Antibody Fv variants against a DUF6673 domain-containing protein

The target was a DUF6673 domain-containing protein with this sequence: MQINGVTLNFSFFDPDFEEGKKAYLKELEEISKLGDTGTEPDAIRQQCDTVKHLFDVTFGEGTGEKVCGTGHDHLLCLEAYEALLNEQIRQCERYRAVKERLGMKGTE

The starting antibody Fv was: VH: QVQLQESGAGLVKPSETLSLTCGVAGGSINLFFWSWIRQPPGKGLEWIGEIMSAENIKYNPSLKSRVTISVDTSKSQFSLKLSSVTAADTAVYYCARALVTVSGRTVALYWGQGTLVTVSS VL: DIQMTQSPSILSASVGDRVTITCRASQSIGNALAWYQQKPGKAPTLVIYDASKLHSGVPSRFSGTESGTEFTLTISSLQPDDFATYYCQQYYRLPFTFGQGTKLEIK

Co-folded model of the target and the binder:
Amino acid sequence: MQINGVTLNFSFFDPDFEEGKKAYLKELEEISKLGDTGTEPDAIRQQCDTVKHLFDVTFGEGTGEKVCGTGHDHLLCLEAYEALLNEQIRQCERYRAVKERLGMKGTE
Amino acid sequence: QVQLQESGAGLVKPSETLSLTCGVAGGSINLFFWSWIRQPPGKGLEWIGEIMSAENIKYNPSLKSRVTISVDTSKSQFSLKLSSVTAADTAVYYCARALVTVSGRTVALYWGQGTLVTVSS
Amino acid sequence: DIQMTQSPSILSASVGDRVTITCRASQSIGNALAWYQQKPGKAPTLVIYDASKLHSGVPSRFSGTESGTEFTLTISSLQPDDFATYYCQQYYRLPFTFGQGTKLEIK
């Protein structure tokens, strides 16, 4: 997939991506527990840093900066985050559809 | 710690619109899926729908023609509107922040306290 | 819609008991199943998701298993705090339907 011109190997059902997938899912769980800190500018910085960290643990250190830039552009970071989650959903739906078409019941 | 609180009129007349707001404290609206779930008194749970953005909204098909879920990021709130209500819509309404699971589908992680809405003349 | 059927509807047990609650899906849902605990007058709380993954902070006496379309919640040694109503929910396909509930009460 591509996000902001950066090519990412986001292959949820490829065994060569298993470590990235585990890190991604673990980080989504940590994100689910987040609360905001302080003022709205601080909350925006926290959210941007959170998104960059998700890309870094998923694809390797420095990826978040490549995708989201070096600053705290909130729109850019939120769009990148949504694109990544939507790709997970798309791949999972596609995989399920193929399994059903081939008669592979209950496989995840 | 994030806290969710439902607010709105507790009594709604038949055929009118039920309107609820979920306020989010200790956390942002951004980065999360938000859902509405309801429970008629003494009965089980019914999933209403979820939202992350204006382009990422899902509704229970049985309610889709009557339901609107929206987000107001400036107020850290999201809302539920259910039109043309009947006595069958009497329930405790919960808002929730969702967790994205391995399948890309969500589960309700943090729940509001719940608010009873009664539909009666 | 995918129907979720819980059994039993009411379970009477004592502190220290091992209890098992079952949820059966009307069709294959993979591992897309959650368990919630609800105490009277309170919102539900997440116990287990993805059939067997224990939510952070939930005691290790709770566990979940799956076999085909049958899902099981087990409490290995029942504590006073565990008396509640338990709901399963599938999130494989819209609408994300719940089971009718299992009330776990003091014998």
């Amino acid at each position: 997939m591509q996000i902001n011109g950066v090519t990412l190997n986001f292959s949820f059902f490829d065994p060569d991506f298993e470590e990235g997938k585990k890190a991604y899912l673990k980080e989504l769980e940590e994100i689910s527990k987040l609360g905001d800190t302080g003022t709205e500018p601080d909350a925006i910085r926290q959210q941007c840093d959170t998104v960059k960290h998700l890309f870094d643990v998923t694809f390797g250190e420095g990826t978040g900066e490549k995708v989201c830039g070096t600053g705290h552009d909130h729109l850019l970071c939120l769009e990148a985050y949504e694109a990544l989650l939507n790709e997970q959903i798309r791949q999972c739906e596609r995989y399920r559809a193929v399994k059903e078409r081939l008669g592979m019941k209950g496989t995840e | 710690q994030v806290q969710l609180q439902e607010s709105g009129a507790g009594l709604v007349k038949p055929s009118e619109t039920l309107s609820l707001t979920c306020g989010v404290a200790g956390g942002s609206i951004n980065l999360f899926f938000w859902s509405w779930i309801r429970q008629p008194p003494g009965k089980g749970l019914e999933w209403i729908g979820e939202i992350m953005s204006a382009e990422n909204i899902k509704y229970n098909p049985s309610l889709k023609s009557r339901v609107t879920i929206s987000v107001d990021t400036s107020k850290s709130q999201f809302s539920l509107k259910l039109s043309s209500v009947t006595a069958a819509d009497t329930a405790v309404y919960y808002c929730a922040r969702a967790l994205v699971t391995v399948s890309g589908r969500t589960v309700a992680l943090y729940w509001g306290q719940g608010t009873l809405v009664t539909v009666s003349s | 819609d995918i129907q979720m059927t819980q059994s039993p509807s009411i379970l009477s047990a004592s502190v220290g008991d091992r209890v098992t609650i079952t949820c059966r899906a009307s069709q294959s849902i993979g591992n897309a199943l959650a368990w919630y605990q609800q105490k009277p007058g309170k919102a539900p709380t997440l116990v287990i998701y993805d059939a067997s993954k224990l939510h952070s902070g939930v005691p290790s006496r709770f566990s979940g298993t799956e076999s085909g379309t049958e899902f099981t919640l087990t409490i290995s040694s029942l504590q006073p705090d565990d008396f509640a109503t338990y709901y399963c929910q599938q999130y494989y396909r819209l609408p994300f339907t719940f089971g009718q509930g299992t009330k776990l009460e003091i014998k």

All structures and binding outcomes described here were computed predictions, and none was measured in an experiment.

The first variant carried H:L31->F in CDR-H1 (H: and L: mark the antibody's heavy and light chains, target residues have no prefix, and each chain is numbered sequentially). Predicted affinity stayed about the same. The leucine had rested against Q47, T50 and Y81, with a backbone hydrogen bond to Y81. The larger phenylalanine kept Q47 and Y81 and reached I31, V51 and L78, but gave up T50 and that bond. H:M52 and H:L109 gained some packing, while H:G26 and H:S28 lost their hydrogen bonds to D36, and H:S28 also lost its bond to Q47. The added hydrophobic contact may have been offset by looser anchoring of the loop. The mutation was not kept.

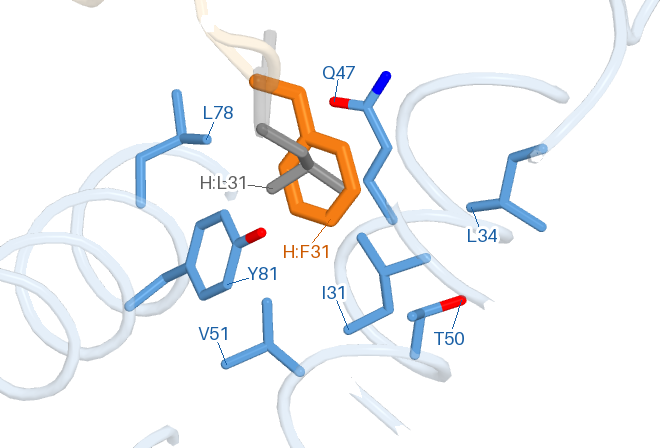
H:L31->F, with the old side chain in gray, the new one in orange and target residues in blue, including I31, Q47, V51, L78 and Y81. Dashes in these pictures mark polar contacts in a single prediction; the text counts only contacts that most of the models share.

The next variant, L:N31->Y in CDR-L1, came out level with the starting design in the prediction. The asparagine had only grazed E108, the target's C-terminal residue, and the tyrosine found no lasting contact. An aromatic ring apparently had little to settle against at this edge of the interface, and the starting design was retained.

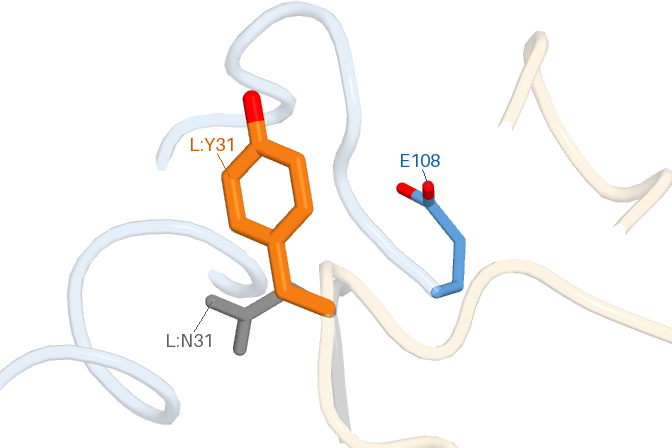
L:N31->Y beside target residue E108.

With L:N31->S at the same position, the modelled interaction was essentially unchanged. The small, polar serine brushed E108 much as asparagine had, so shortening the side chain neither added nor removed anything substantial. The starting design remained the best design so far.

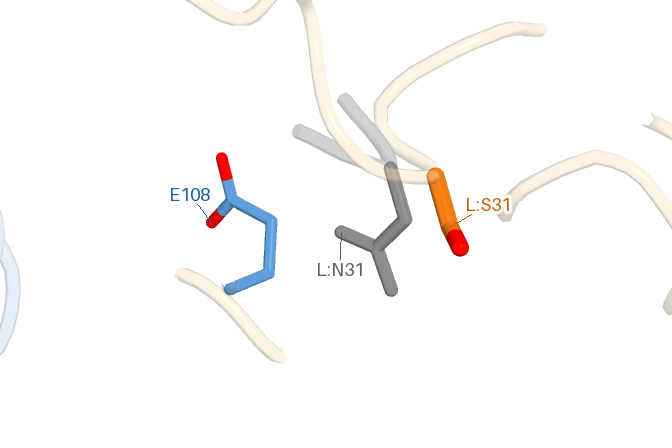
L:N31->S, shown with target residue E108.

A variant combining H:M52->F in CDR-H2 with H:V102->I in CDR-H3 came out ahead in the prediction. Methionine had packed against E82 alone, whereas phenylalanine lay across Y81, E82 and L85 on one face of a target helix. Isoleucine did what valine had done, touching L25 and hydrogen bonding to Q88 through its backbone. Elsewhere, H:L31 gained contact with I31, and H:S28 lost its backbone bond to D36. A broad, rigid ring suits a surface of tyrosine and leucine side chains, which made H:F52 the likelier source of the gain, although this variant could not separate the mutations. Both were carried forward.

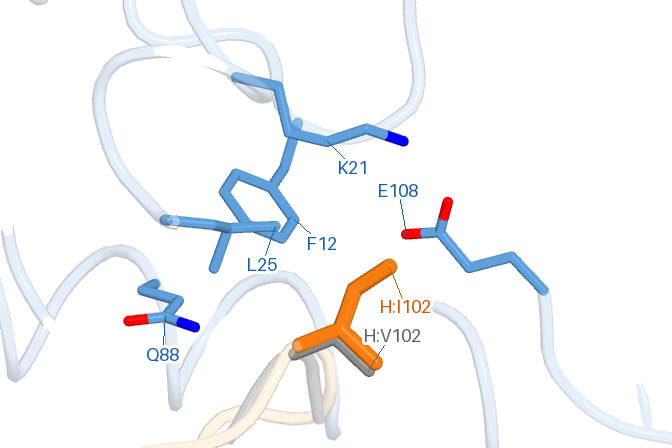
H:V102->I among target residues F12, K21, L25, Q88 and E108.

On that background, L:N31->H had a neutral predicted effect. Histidine skimmed T107 as well as E108, but these were still glancing contacts with the very end of the target chain, probably too slight to matter. Asparagine stayed.

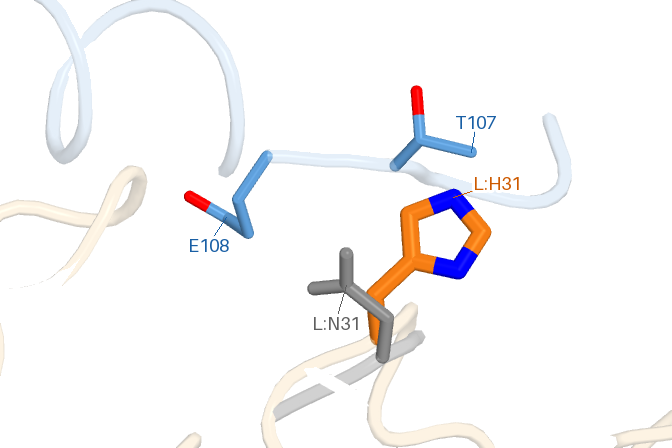
L:N31->H near target residues T107 and E108.

The mutation L:R93->S in CDR-L3 left predicted affinity about where it was. Arginine had formed a salt bridge with E100, while the short, uncharged serine managed only a faint touch on R96. In the heavy chain, H:I102 picked up contact with K21. The bridge seemed to contribute little, as is common for charge pairs that must compete with water. The mutation was not adopted.

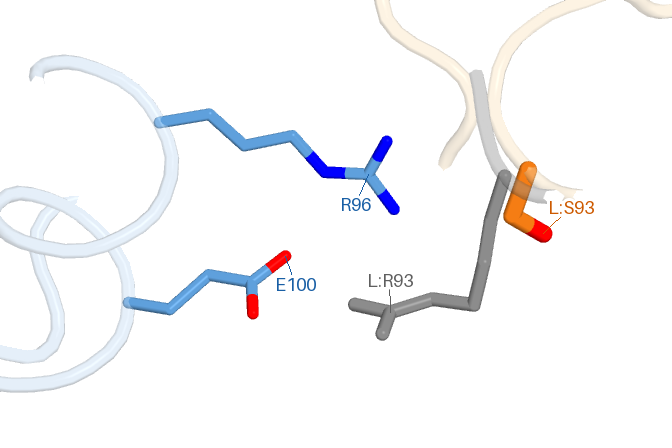
L:R93->S with target residues R96 and E100.

With H:F52->N in CDR-H2, the modelled interaction got weaker. The phenylalanine's packing against Y81, E82 and L85 disappeared, and the smaller, polar asparagine made no consistent contact in its place. H:S28 recovered its backbone hydrogen bond to D36, but that did not make up the difference. This single mutation supported the inference that the helix face was better served by a large nonpolar side chain. H:F52 was kept.

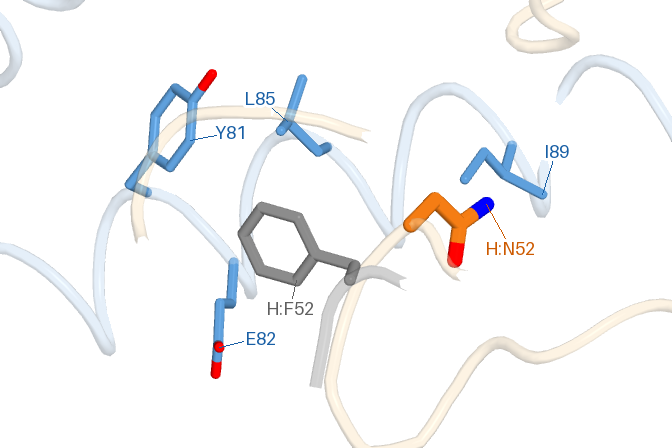
H:F52->N opposite target residues Y81, E82, L85 and I89.

The variant pairing H:G27->N in CDR-H1 with H:R97->T in CDR-H3 came out far behind the best design so far in the prediction. Arginine had hydrogen bonded to the backbone of S32 and L34, where a target helix gives way to a loop, and the much shorter threonine lost touch with the target. Glycine had only brushed G35 and D36. Its replacement gained a backbone hydrogen bond to D36, but the neighboring bonds from H:G26 to D36 and from H:S28 to Q47 were lost. A new backbone bond from H:S103 to R96 also appeared.

Backbone carbonyls at the end of a helix are good partners for arginine, and glycine permits loop shapes that other residues adopt less easily. Either mutation could therefore have done the damage, and neither was tested alone. Both were dropped.

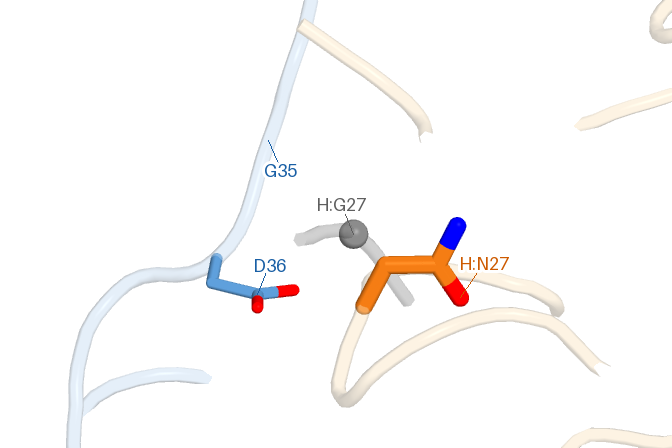
H:G27->N alongside target residues G35 and D36.

Together, H:N30->W in CDR-H1 and L:N31->K in CDR-L1 made no clear difference to predicted affinity. Tryptophan kept the contact with L78 and added H74, but forfeited the asparagine's hydrogen bond to Q47. The lysine did not engage the target. Meanwhile H:L99 shifted from E29 to S32, H:L31 lost contact with I31, and L:S56 lost its hydrogen bond to K33. The new packing may simply have balanced these losses, and neither mutation was carried forward.

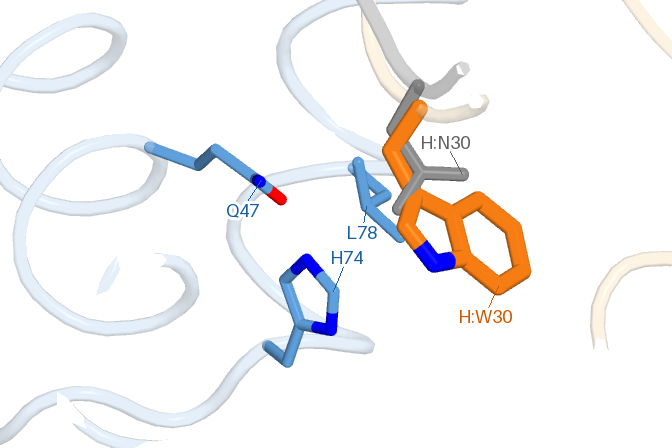
H:N30->W with target residues Q47, H74 and L78.

Another variant joined H:I102->E in CDR-H3 to L:N31->I in CDR-L1, and it roughly tied with the best design so far in the prediction. Glutamate preserved the L25 contact and the backbone bond to Q88, and it also lay against K21 and formed a salt bridge with it. L:I31 had no stable partner. Elsewhere, H:L99 came away from E29, and both H:Y110 and L:S56 came away from K33. Those losses, or the cost of stripping water from a charged group, could have cancelled any benefit from the bridge. The pair was set aside.

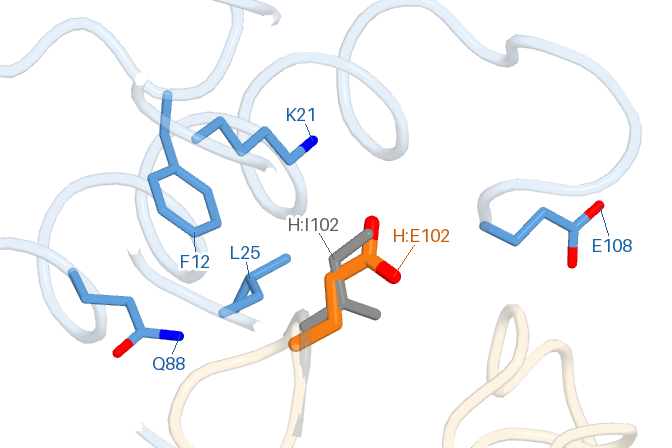
H:I102->E among target residues F12, K21, L25, Q88 and E108.

For H:F32->H in CDR-H1, predicted affinity was higher. Histidine packed against I31 and S32 just as phenylalanine had, so the contacts did not explain the gain. One possibility was that a smaller, more polar ring sat more comfortably beside the serine while still covering the isoleucine. This variant became the best design so far, adding H:H32 to H:F52 and H:I102.

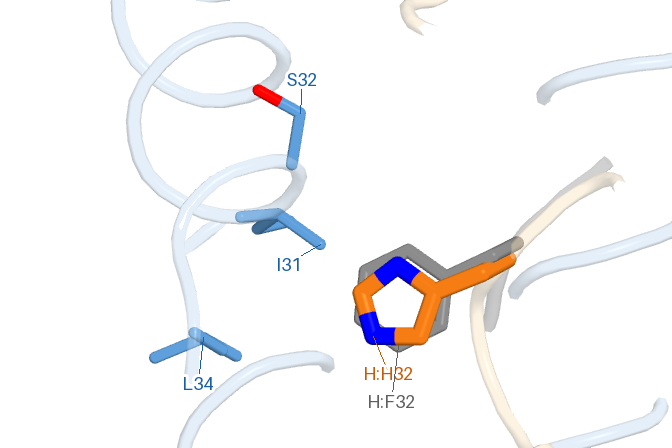
H:F32->H next to target residues I31, S32 and L34.

The modelled interaction held steady with L:S56->D in CDR-L2. The serine's hydrogen bond to K33 became a salt bridge, but the aspartate also brought its negative charge close to E29 and E30. Attraction and repulsion plausibly cancelled on this patch of mixed charge, and the neutral serine was retained.

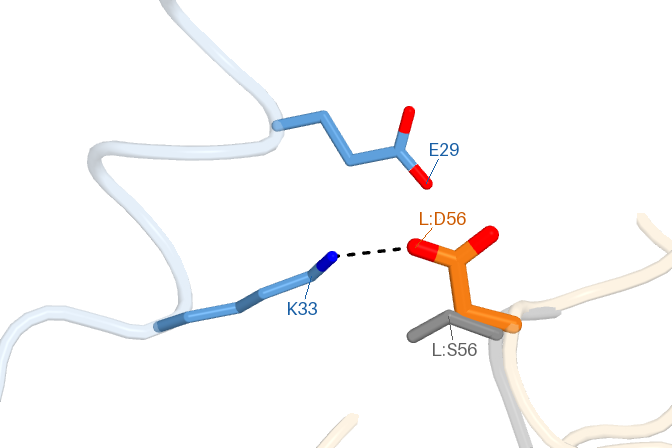
L:S56->D facing target residues E29 and K33.

The predicted effect of H:V100->L in CDR-H3 was positive. Valine had reached only L28. Leucine, longer by one carbon, kept that contact and extended to L85, Q88 and I89, spanning a largely hydrophobic surface between target helices. H:F33 also came to rest on I89, and the backbone of H:S103 bonded to R96. In exchange, H:N30 lost packing against Q47, H:I102 lost its backbone bond to Q88, and H:E55 sat near the like-charged E82. Better filling of the nonpolar space appeared to outweigh these costs, and H:L100 was carried forward.

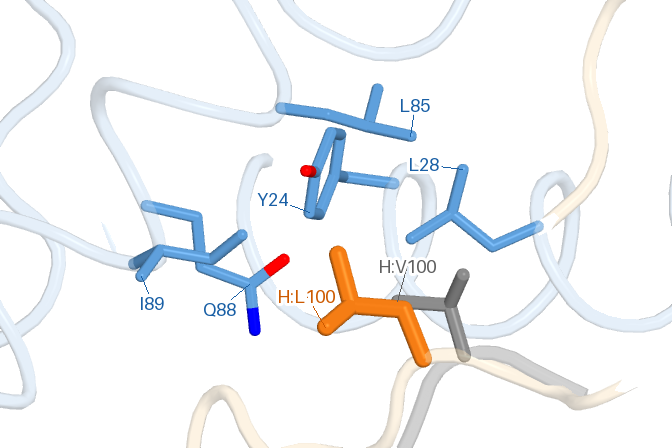
H:V100->L among target residues Y24, L28, L85, Q88 and I89.

L:R93->S was then tried on the design that now included H:H32 and H:L100, and it came out level in the prediction. The salt bridge to E100 was lost, and this time serine had no persistent contact with the target. The same outcome on two backgrounds strengthened the inference that the bridge was dispensable. Since removing it brought no gain, arginine stayed.

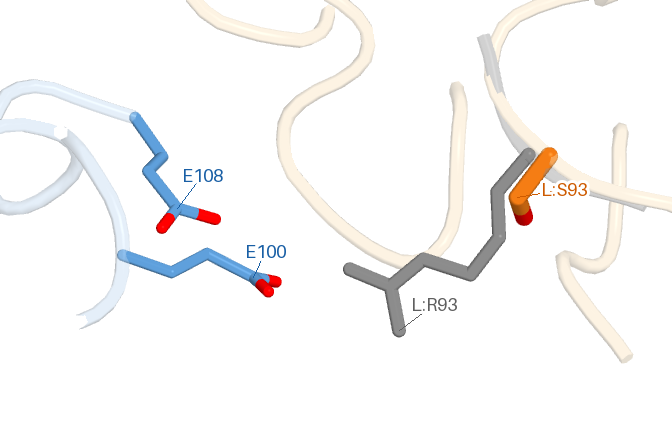
L:R93->S, shown with target residues E100 and E108.

H:I102->A in CDR-H3 left the modelled interaction about as strong as before. Alanine still touched L25, as isoleucine had, which suggested that the atoms nearest the backbone sufficed for this contact and that the remaining bulk added little. The mutation was not taken up.

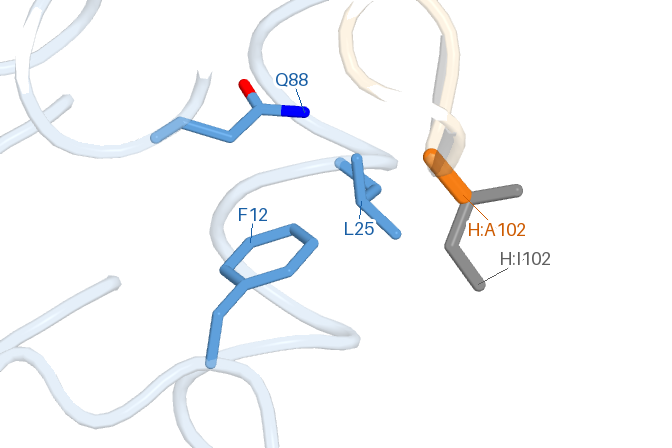
H:I102->A near target residues F12, L25 and Q88.

With H:N30->Y in CDR-H1, the predicted effect was neutral. Asparagine had hydrogen bonded to Q47 and leaned on L78, whereas tyrosine lay against Q47, H74 and L78 without that bond. As in the tryptophan variant, trading a polar interaction for more aromatic surface seemed to be an even exchange. H:N30 was retained.

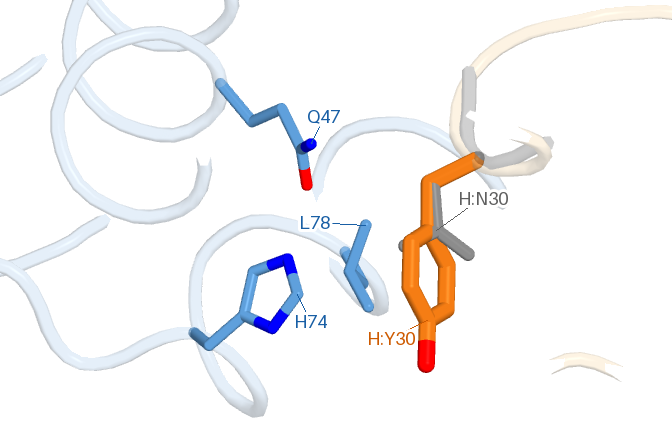
H:N30->Y beside target residues Q47, H74 and L78.

The variant H:I102->S in CDR-H3 matched the best design so far in predicted affinity. Serine maintained the contact with L25 despite being small and polar, and L:S28 gained a hydrogen bond to the backbone of G106. Like the alanine result, this pointed to a position with little side-chain preference. Isoleucine was left in place.

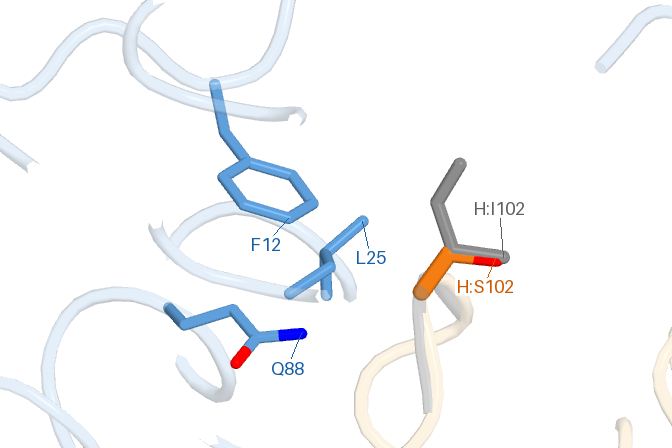
H:I102->S with target residues F12, L25 and Q88.

The best design overall carried H:F32->H, H:M52->F, H:V100->L and H:V102->I, with the light chain unchanged. It came out far ahead of the starting design in the prediction, and its interface was modelled with confidence.

Its sequence was: VH: QVQLQESGAGLVKPSETLSLTCGVAGGSINLHFWSWIRQPPGKGLEWIGEIFSAENIKYNPSLKSRVTISVDTSKSQFSLKLSSVTAADTAVYYCARALLTISGRTVALYWGQGTLVTVSS VL: DIQMTQSPSILSASVGDRVTITCRASQSIGNALAWYQQKPGKAPTLVIYDASKLHSGVPSRFSGTESGTEFTLTISSLQPDDFATYYCQQYYRLPFTFGQGTKLEIK

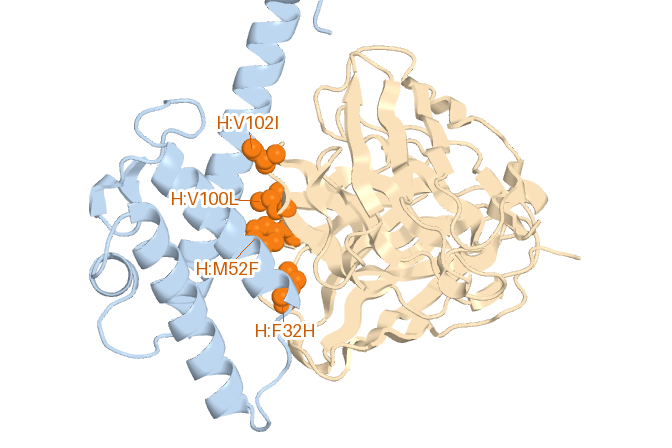
The whole final complex, with the target in pale blue, the antibody in pale orange and the side chains that differ from the start as orange spheres.

Taken together, the predictions favored a binder whose heavy chain covered the target's nonpolar helical surface. That meant a large hydrophobic ring at H:52 against Y81, E82 and L85, and an aliphatic side chain at H:100 long enough to reach from L28 to L85 and I89. At H:32, against I31 and S32, they preferred histidine to phenylalanine for reasons that remained unclear. They also favored keeping H:G27 and H:R97, together with the hydrogen bonds from H:R97 to the backbone of S32 and L34 and from CDR-H1 to D36 and Q47.

The changes to avoid, on this modelled evidence, were a small polar residue such as asparagine at H:52 and the combination of H:G27->N with H:R97->T. Larger aromatics at H:30 or H:31 exchanged hydrogen bonds for packing with no predicted benefit, while H:102 and L:31 tolerated varied side chains. Variants that added a salt bridge to K21 or K33, or removed the one to E100, hardly moved predicted affinity. The predictions favored well-fitted hydrophobic packing around L28, Y81, L85 and I89, with the neighboring hydrogen-bond anchors left intact.